Student: The target is the catalytic domain of YkuD, a putative L,D-transpeptidase from Bacillus subtilis: YHIAVSIGAKTLTLSLNNRVMKTYPIAVGKILTQTPTGEFYIINRQRNPGGPFGAYWLSLSKQHYGIHGTNNPASIGKAVSKGCIRMHNKDVIELASIVPNGTRVTIN

The starting nanobody, numbered sequentially along its chain, is: EVQLVESGGGVVQPGGSLRLSCAASGFTLSDYVNYWYRQAAGIERELIAAIARDGFIWYVDSVKGRFTISRDNSENTMYLQMNSLRAEDTGLYYCATRGFRGDGTLLEYWGQGTLVTVSS

The two are predicted to dock like this:
């Protein structure tokens, strides 16, 4: 699997062997705290972190950054976070059920 | 033919209990992520609980400690045990399933809904 994040489009795309499986809407970082660009990996995960992190947390190889759920679904589609990638809880539960730790994440 | 069929809804007093069922046919529930939603009249559907393929379970805060999701793989059926019911729990309850088939195509199925009314 491969995860491609587009900061400009505010989407997260899941692919298998270069075939797009699904595209999810996301929230990204604000202008002053932008989501970092580059190549990363999922290195760890936490079920039920709760609060602003919602149903699931997936740690990126860049310290303090992750892909996680939300308790504010109205934020999805906007550039409003401090740099983490937010997903609807239904979407992050599905994504976490598919991709293992070590999955490559490309953020543009 | 693929179906999700909810049952177990009804009228109950505040503080009461109900157990909802979601029976699947035409596919195996445990191969996908399974969800319970509810919808109050005139309001958007709210995700309230989920059970993933590996058995991970999630609840929205408003039902945590009162509702229990479970899945019986031998009966291909998902359940929602609802305890300590409140008036704000009134609504249509839907089950849904999402994931990918073996050929990589998207799967998303919804039940018809079962009505839960909590009133004195």
């Amino acid at each position: 699997y491969h995860i491609a994040v587009s900061i400009g489009a505010k989407t997260l795309t899941l692919s298998l062997n270069n075939r797009v499986m699904k595209t999810y809407p996301i929230a990204v970082g604000k202008i002053l705290t932008q989501t970092p660009t580059g190549e990363f990996y999922i290195i760890n995960r936490q079920r039920n972190p709760g609060g602003p992190f919602g149903a699931y947390w997936l740690s990126l190889s860049k310290q303090h950054y992750g892909i996680h759920g939300t308790n504010n679904p109205a934020s999805i589609g906007k550039a409003v976070s401090k740099g983490c990638i937010r997903m609807h809880n239904k979407d992050v539960i599905e994504l976490a059920s598919i991709v293992p730790n070590g999955t490559r994440v490309t953020i543009n | 033919e693929v179906q999700l069929v909810e049952s177990g809804g009804g009228v109950v007093q505040p503080g009461g209990s109900l157990r909802l069922s979601c029976a699947a046919s035409g596919f195996t529930l445990s191969d996908y992520v399974n969800y319970w939603y509810r919808q109050a009249a005139g309001i958007e559907r709210e995700l309230i609980a989920a059970i993933a393929r590996d058995g991970f379970i999630w609840y929205v805060d408003s039902v945590k400690g009162r509702f229990t999701i479970s899945r019986d793989n031998s009966e291909n059926t998902m359940y929602l045990q609802m305890n300590s019911l409140r008036a704000e729990d009134t609504g249509l309850y839907y089950c849904a399933t999402r994931g990918f088939r073996g050929d990589g195509t998207l799967l998303e199925y919804w039940g018809q809904g079962t009505l839960v009314t909590v009133s004195s």

Tutor: All the structures and binding effects here are computed predictions, not measured results.

Student: What does V33I/G99Y, in the binder's CDR1 and CDR3, do?

Tutor: The mutant ranks about level with the starting design, which stays. Originally, V33 grazes the target's I93, E94 and S97, and the G99 backbone hydrogen-bonds to E94. The mutant sits differently, with I33 against target I43 and N44 and Y99 just reaching Q46, so it says little about how these side chains fit the original site.

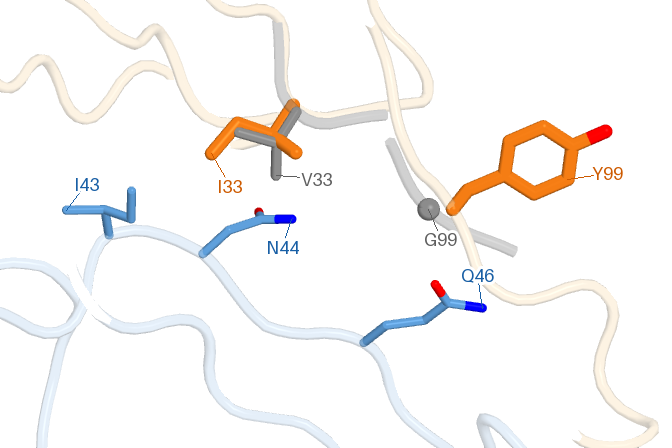
V33I/G99Y near target I43, N44 and Q46, with the old binder laid onto the new pose, old side chains gray, new ones orange and target residues blue. Throughout, dashed lines are the polar contacts of just the one model drawn; a bond that most other predictions lack is treated as absent in the text.

Student: What about R98Y/L106D, both in CDR3?

Tutor: It ranks slightly higher and becomes the best design so far. Y98 still lies against target K90, giving up arginine's salt bridges to D91 and E94 but also its closeness to the like-charged K22 and K90. D106 only brushes target K22, where leucine packed, though its negative charge may suit that lysine. This mutant alone cannot say which edit helps.

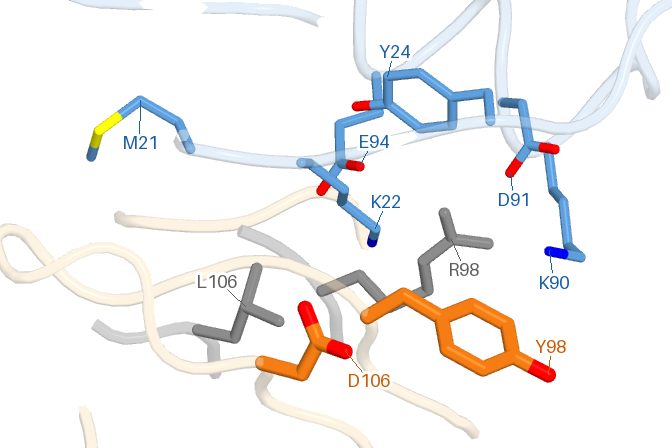
R98Y/L106D with target K22, K90, D91 and E94.

Student: And D54I in CDR2?

Tutor: Computed binding goes down sharply. D54 forms a salt bridge with target R47, and with isoleucine the binder has no reliable placement. Losing the charge pair is a likely cause.

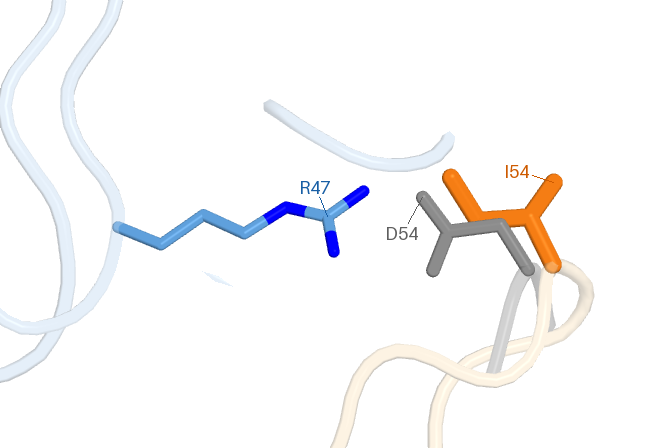
D54I beside target R47.

Student: How does R53T, next door, fare?

Tutor: It is a far poorer predicted binder, with no dependable pose. In the best design so far, R53 only skims the target's S97 and I98, so its contacts there don't explain so large a drop.

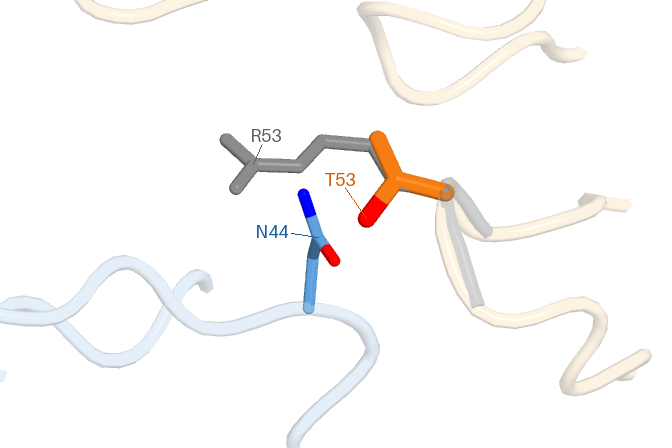
R53T near target N44, with the old binder laid onto the new pose.

Student: What happens with G99N in CDR3?

Tutor: The calculation strongly disfavors it and cannot settle on a binding mode. G99 hydrogen-bonds to target E94 through its backbone. Asparagine could do that in principle, so perhaps this arrangement needs glycine's small size or backbone freedom.

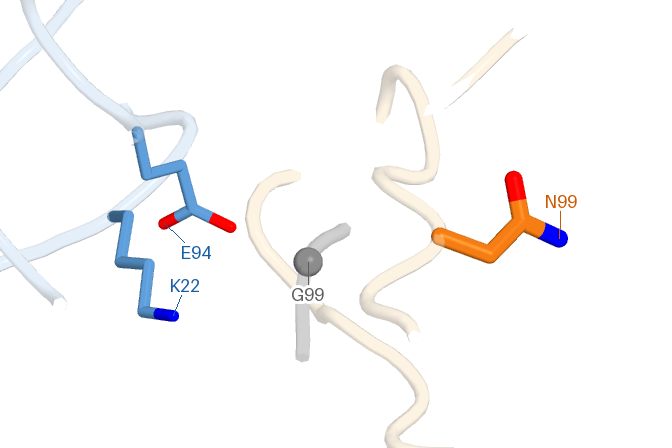
G99N with target K22 and E94.

Student: What does V33T do in CDR1?

Tutor: It ranks far lower. V33 rests against the target's I93 and E94, whereas the mutant cannot be placed with confidence. Threonine has nearly valine's shape, which suggests that a hydroxyl in place of a methyl is unwelcome here.

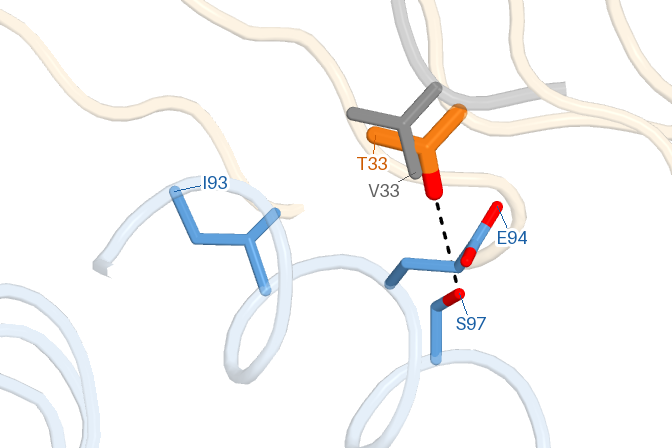
V33T with target I93, E94 and S97.

Student: And Y35R, also in CDR1?

Tutor: That is predicted to destabilize the complex greatly. Y35 lies along target K90 and hydrogen-bonds to its backbone. Arginine removes the ring and would bring positive charge toward that lysine, which may be why no convincing pose emerges.

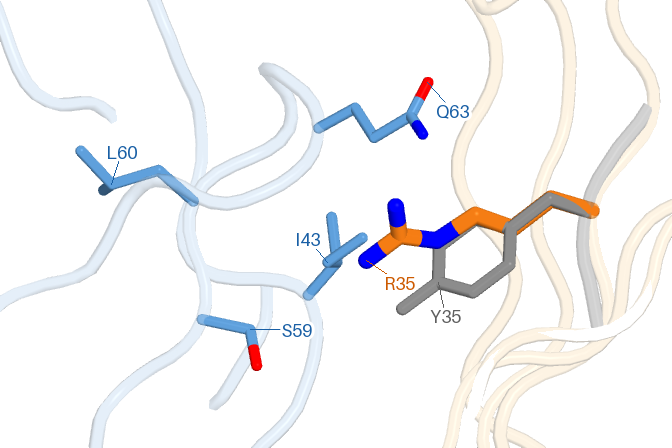
Y35R near target I43, S59, L60 and Q63, with the old binder laid onto the new pose.

Student: How about F56W in CDR2?

Tutor: It ranks lower. The binder's F56 nestles among the target's R47, N48, Y56 and I93. Tryptophan keeps these contacts except N48, which binder W58 picks up, and binder V33 leaves target E94. The larger ring seems to shift its neighbors into a poorer fit.

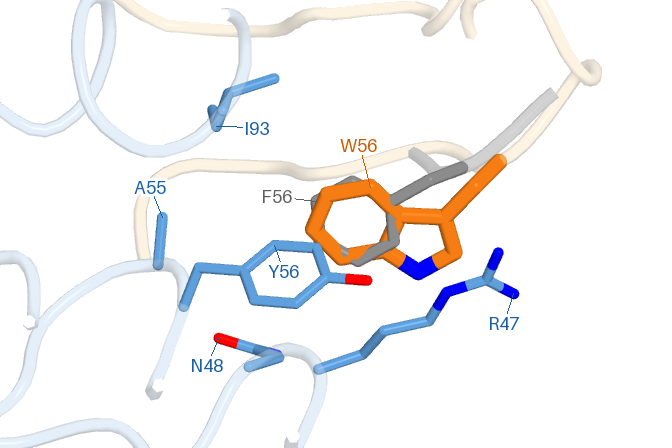
F56W among target R47, N48, Y56 and I93.

Student: What does Y98R do, restoring the original CDR3 residue?

Tutor: Computed binding goes up greatly, making this the best design so far. Where tyrosine only leaned on target K90, arginine also packs against E94 and forms salt bridges with D91 and E94. These apparently outweigh the nearby target lysines and some lost packing by binder V33 and F56. The design now differs from the start only by L106D, so that edit is favorable on its own.

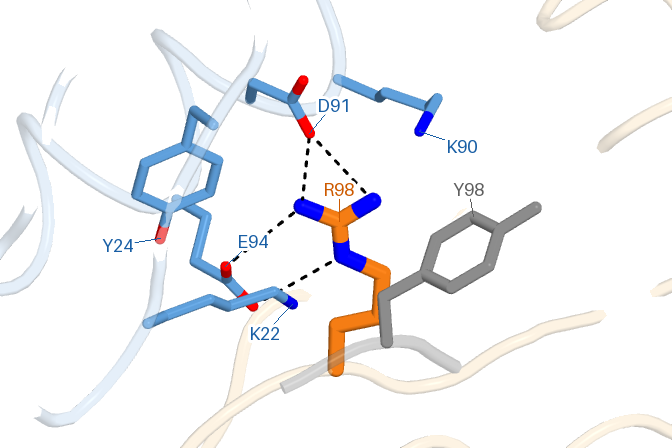
Y98R with target K22, K90, D91 and E94.

Student: And reversing that charge with R98D?

Tutor: The mutant ranks far lower. Aspartate forms salt bridges with the target's K22 and K90, but sits near the acidic D91 and E94. This patch offers partners for either charge, and the result suggests that reaching its acids with a long side chain is worth more than pairing with its lysines.

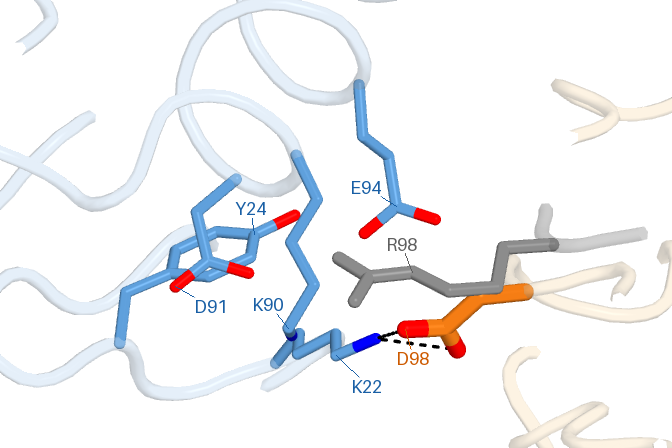
R98D with target K22, K90, D91 and E94.

Student: What comes of F56W/W58F in CDR2?

Tutor: It is heavily disfavored, and its pose is uncertain. The edits alter both the ring against target R47, N48 and Y56 and the ring covering A55, N89 and I93. F56W is unfavorable alone in an earlier design, but the blame here cannot be divided.

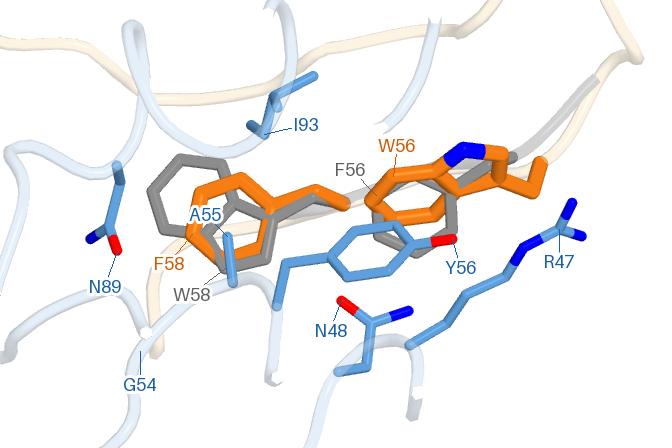
F56W/W58F with target R47, N48, A55, Y56, N89 and I93.

Student: What about W58N?

Tutor: Computed binding falls steeply, leaving no trustworthy pose. Asparagine is small and polar, and probably cannot replace the broad surface that tryptophan lays over the target's A55, N89 and I93.

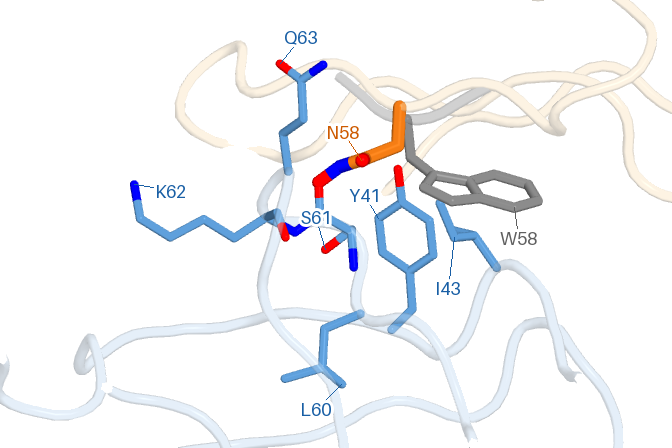
W58N near target Y41, I43 and L60 to Q63, with the old binder laid onto the new pose.

Student: And W58Y?

Tutor: This is a better predicted binder and becomes the best design so far. Tyrosine keeps the packing against target A55 and I93 and makes a hydrogen bond to N89, while binder F56 regains contact with I93. A ring with a polar tip seems well matched to this partly nonpolar, partly polar spot.

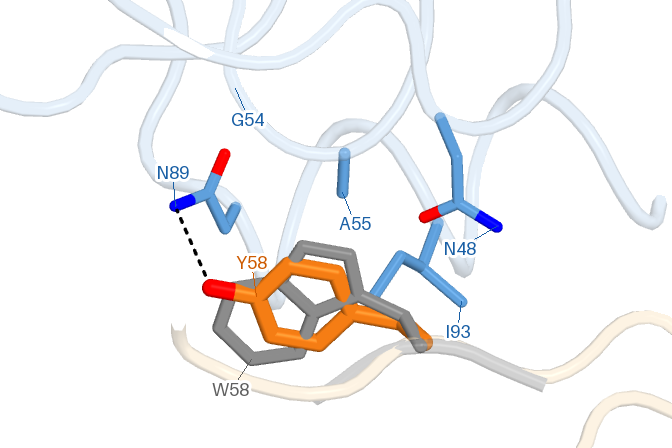
W58Y with target A55, N89 and I93.

Student: How does I57T/G102R, in CDR2 and CDR3, compare?

Tutor: The ranking is essentially unchanged, and neither edit is kept. Binder position 57 hydrogen-bonds to target N48 through its backbone, which threonine does too. Position 102 makes no lasting contact with the target as either glycine or arginine.

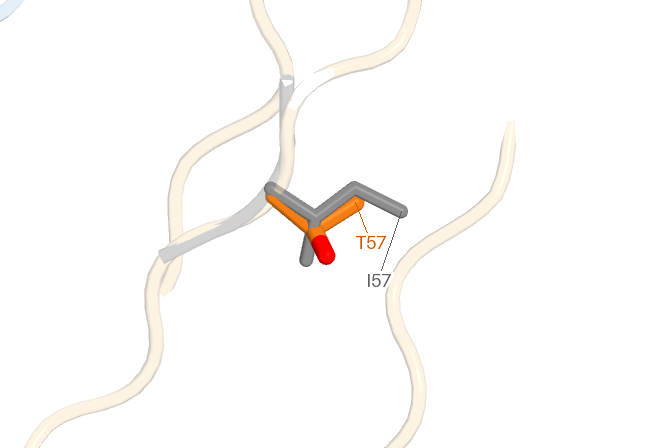
I57T, with no target residue close enough to draw.

Student: What does D106F do in CDR3?

Tutor: It is predicted to destabilize the complex severely. In the best design so far, D106 forms a salt bridge with target K22, and phenylalanine merely lies against that lysine. Binder G99 also loses its hydrogen bond to target E94, and binder F100 its contact with target L14, so the charge pair may help hold the whole loop in place.

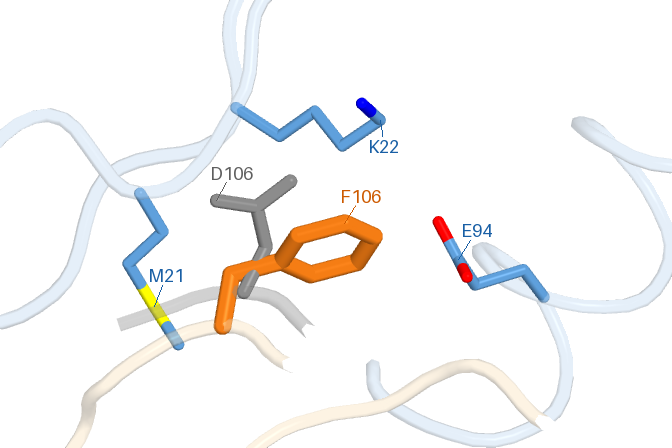
D106F with target M21, K22 and E94.

Student: What about F56W/R98K, in CDR2 and CDR3?

Tutor: It ranks far lower and has no well-defined pose. Lysine keeps the charge but lacks arginine's flat, branched tip, which may matter for bridging target D91 and E94. Because the ring beside target R47 and N48 changes too, lysine's own effect is unknown.

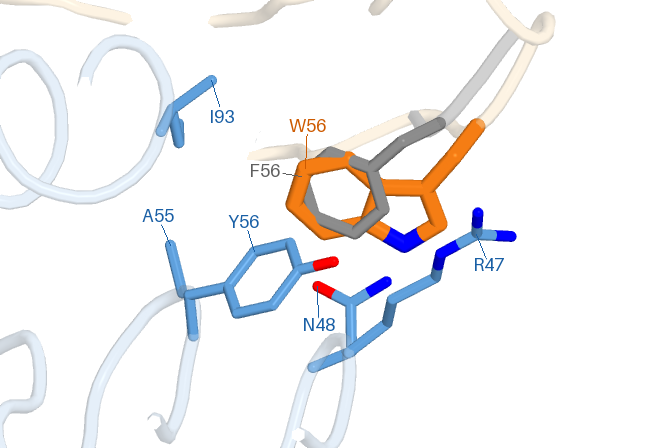
F56W with target R47, N48, Y56 and I93.

Student: And Y58F in CDR2?

Tutor: Computed binding goes down. Phenylalanine covers the target's A55, N89 and I93 but cannot hydrogen-bond to N89. Only the hydroxyl is removed, which supports a role for that bond, although the salt bridge from binder D106 to target K22 also disappears.

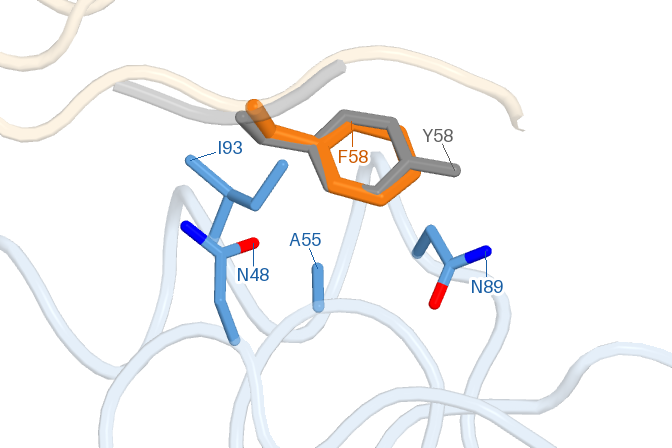
Y58F with target A55, N89 and I93.

Student: What happens with G104I in CDR3?

Tutor: The calculation disfavors it. G104 lightly touches target R19 and M21, while isoleucine finds no steady partner. Binder D103 gains a salt bridge to target R19, but binder R98 and F100 lose packing against target K90 and E94, respectively. The bulk may reshape the loop, though these mixed changes give no clear explanation.

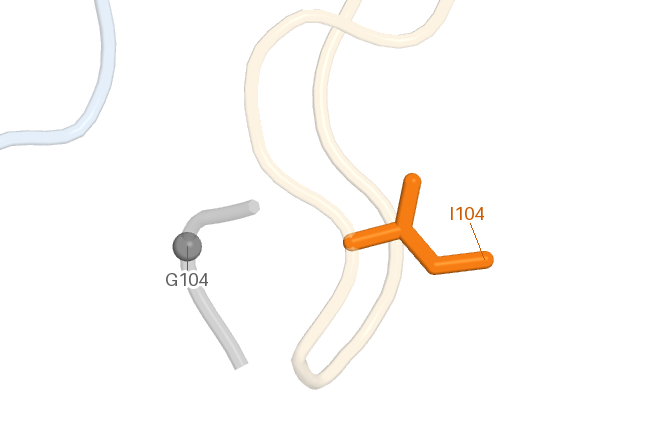
G104I, with the old binder laid onto the new pose and no target residue close enough to draw.

Student: Which design is best overall?

Tutor: The one carrying W58Y/L106D. It ranks far higher than the start, and its interface is predicted with moderate confidence. Its sequence is: EVQLVESGGGVVQPGGSLRLSCAASGFTLSDYVNYWYRQAAGIERELIAAIARDGFIYYVDSVKGRFTISRDNSENTMYLQMNSLRAEDTGLYYCATRGFRGDGTDLEYWGQGTLVTVSS

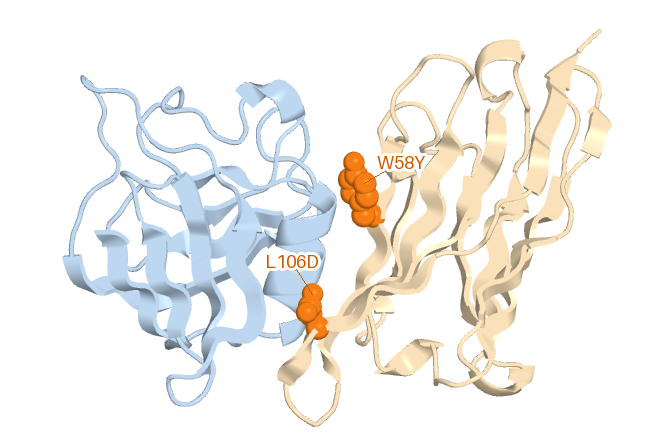
The whole final complex, with the target pale blue, the binder pale orange and the W58Y/L106D side chains as orange spheres.

Student: So what does this target want from a binder?

Tutor: The predictions favor aromatic packing around the target's helix from N89 to I98, supported by well-placed charges. On the binder, that means arginine at 98 for target D91 and E94, aspartate at 54 for target R47, and aspartate at 106 for target K22.

Among the binder's rings, they favor tyrosine at 35 against target K90, and phenylalanine over tryptophan at 56. At 58, tyrosine does best, probably because it both packs and hydrogen-bonds to target N89. Binder F100 covers target L14, M21 and I98, though no edit tests it.

In this pose, the predictions also favor keeping the binder's V33, R53, G99 and G104, while 57 and 102 appear more tolerant. They argue against removing or reversing the paired charges, trading the interface rings for nonaromatic polar side chains, and adding bulk at the CDR3 glycines closest to the target.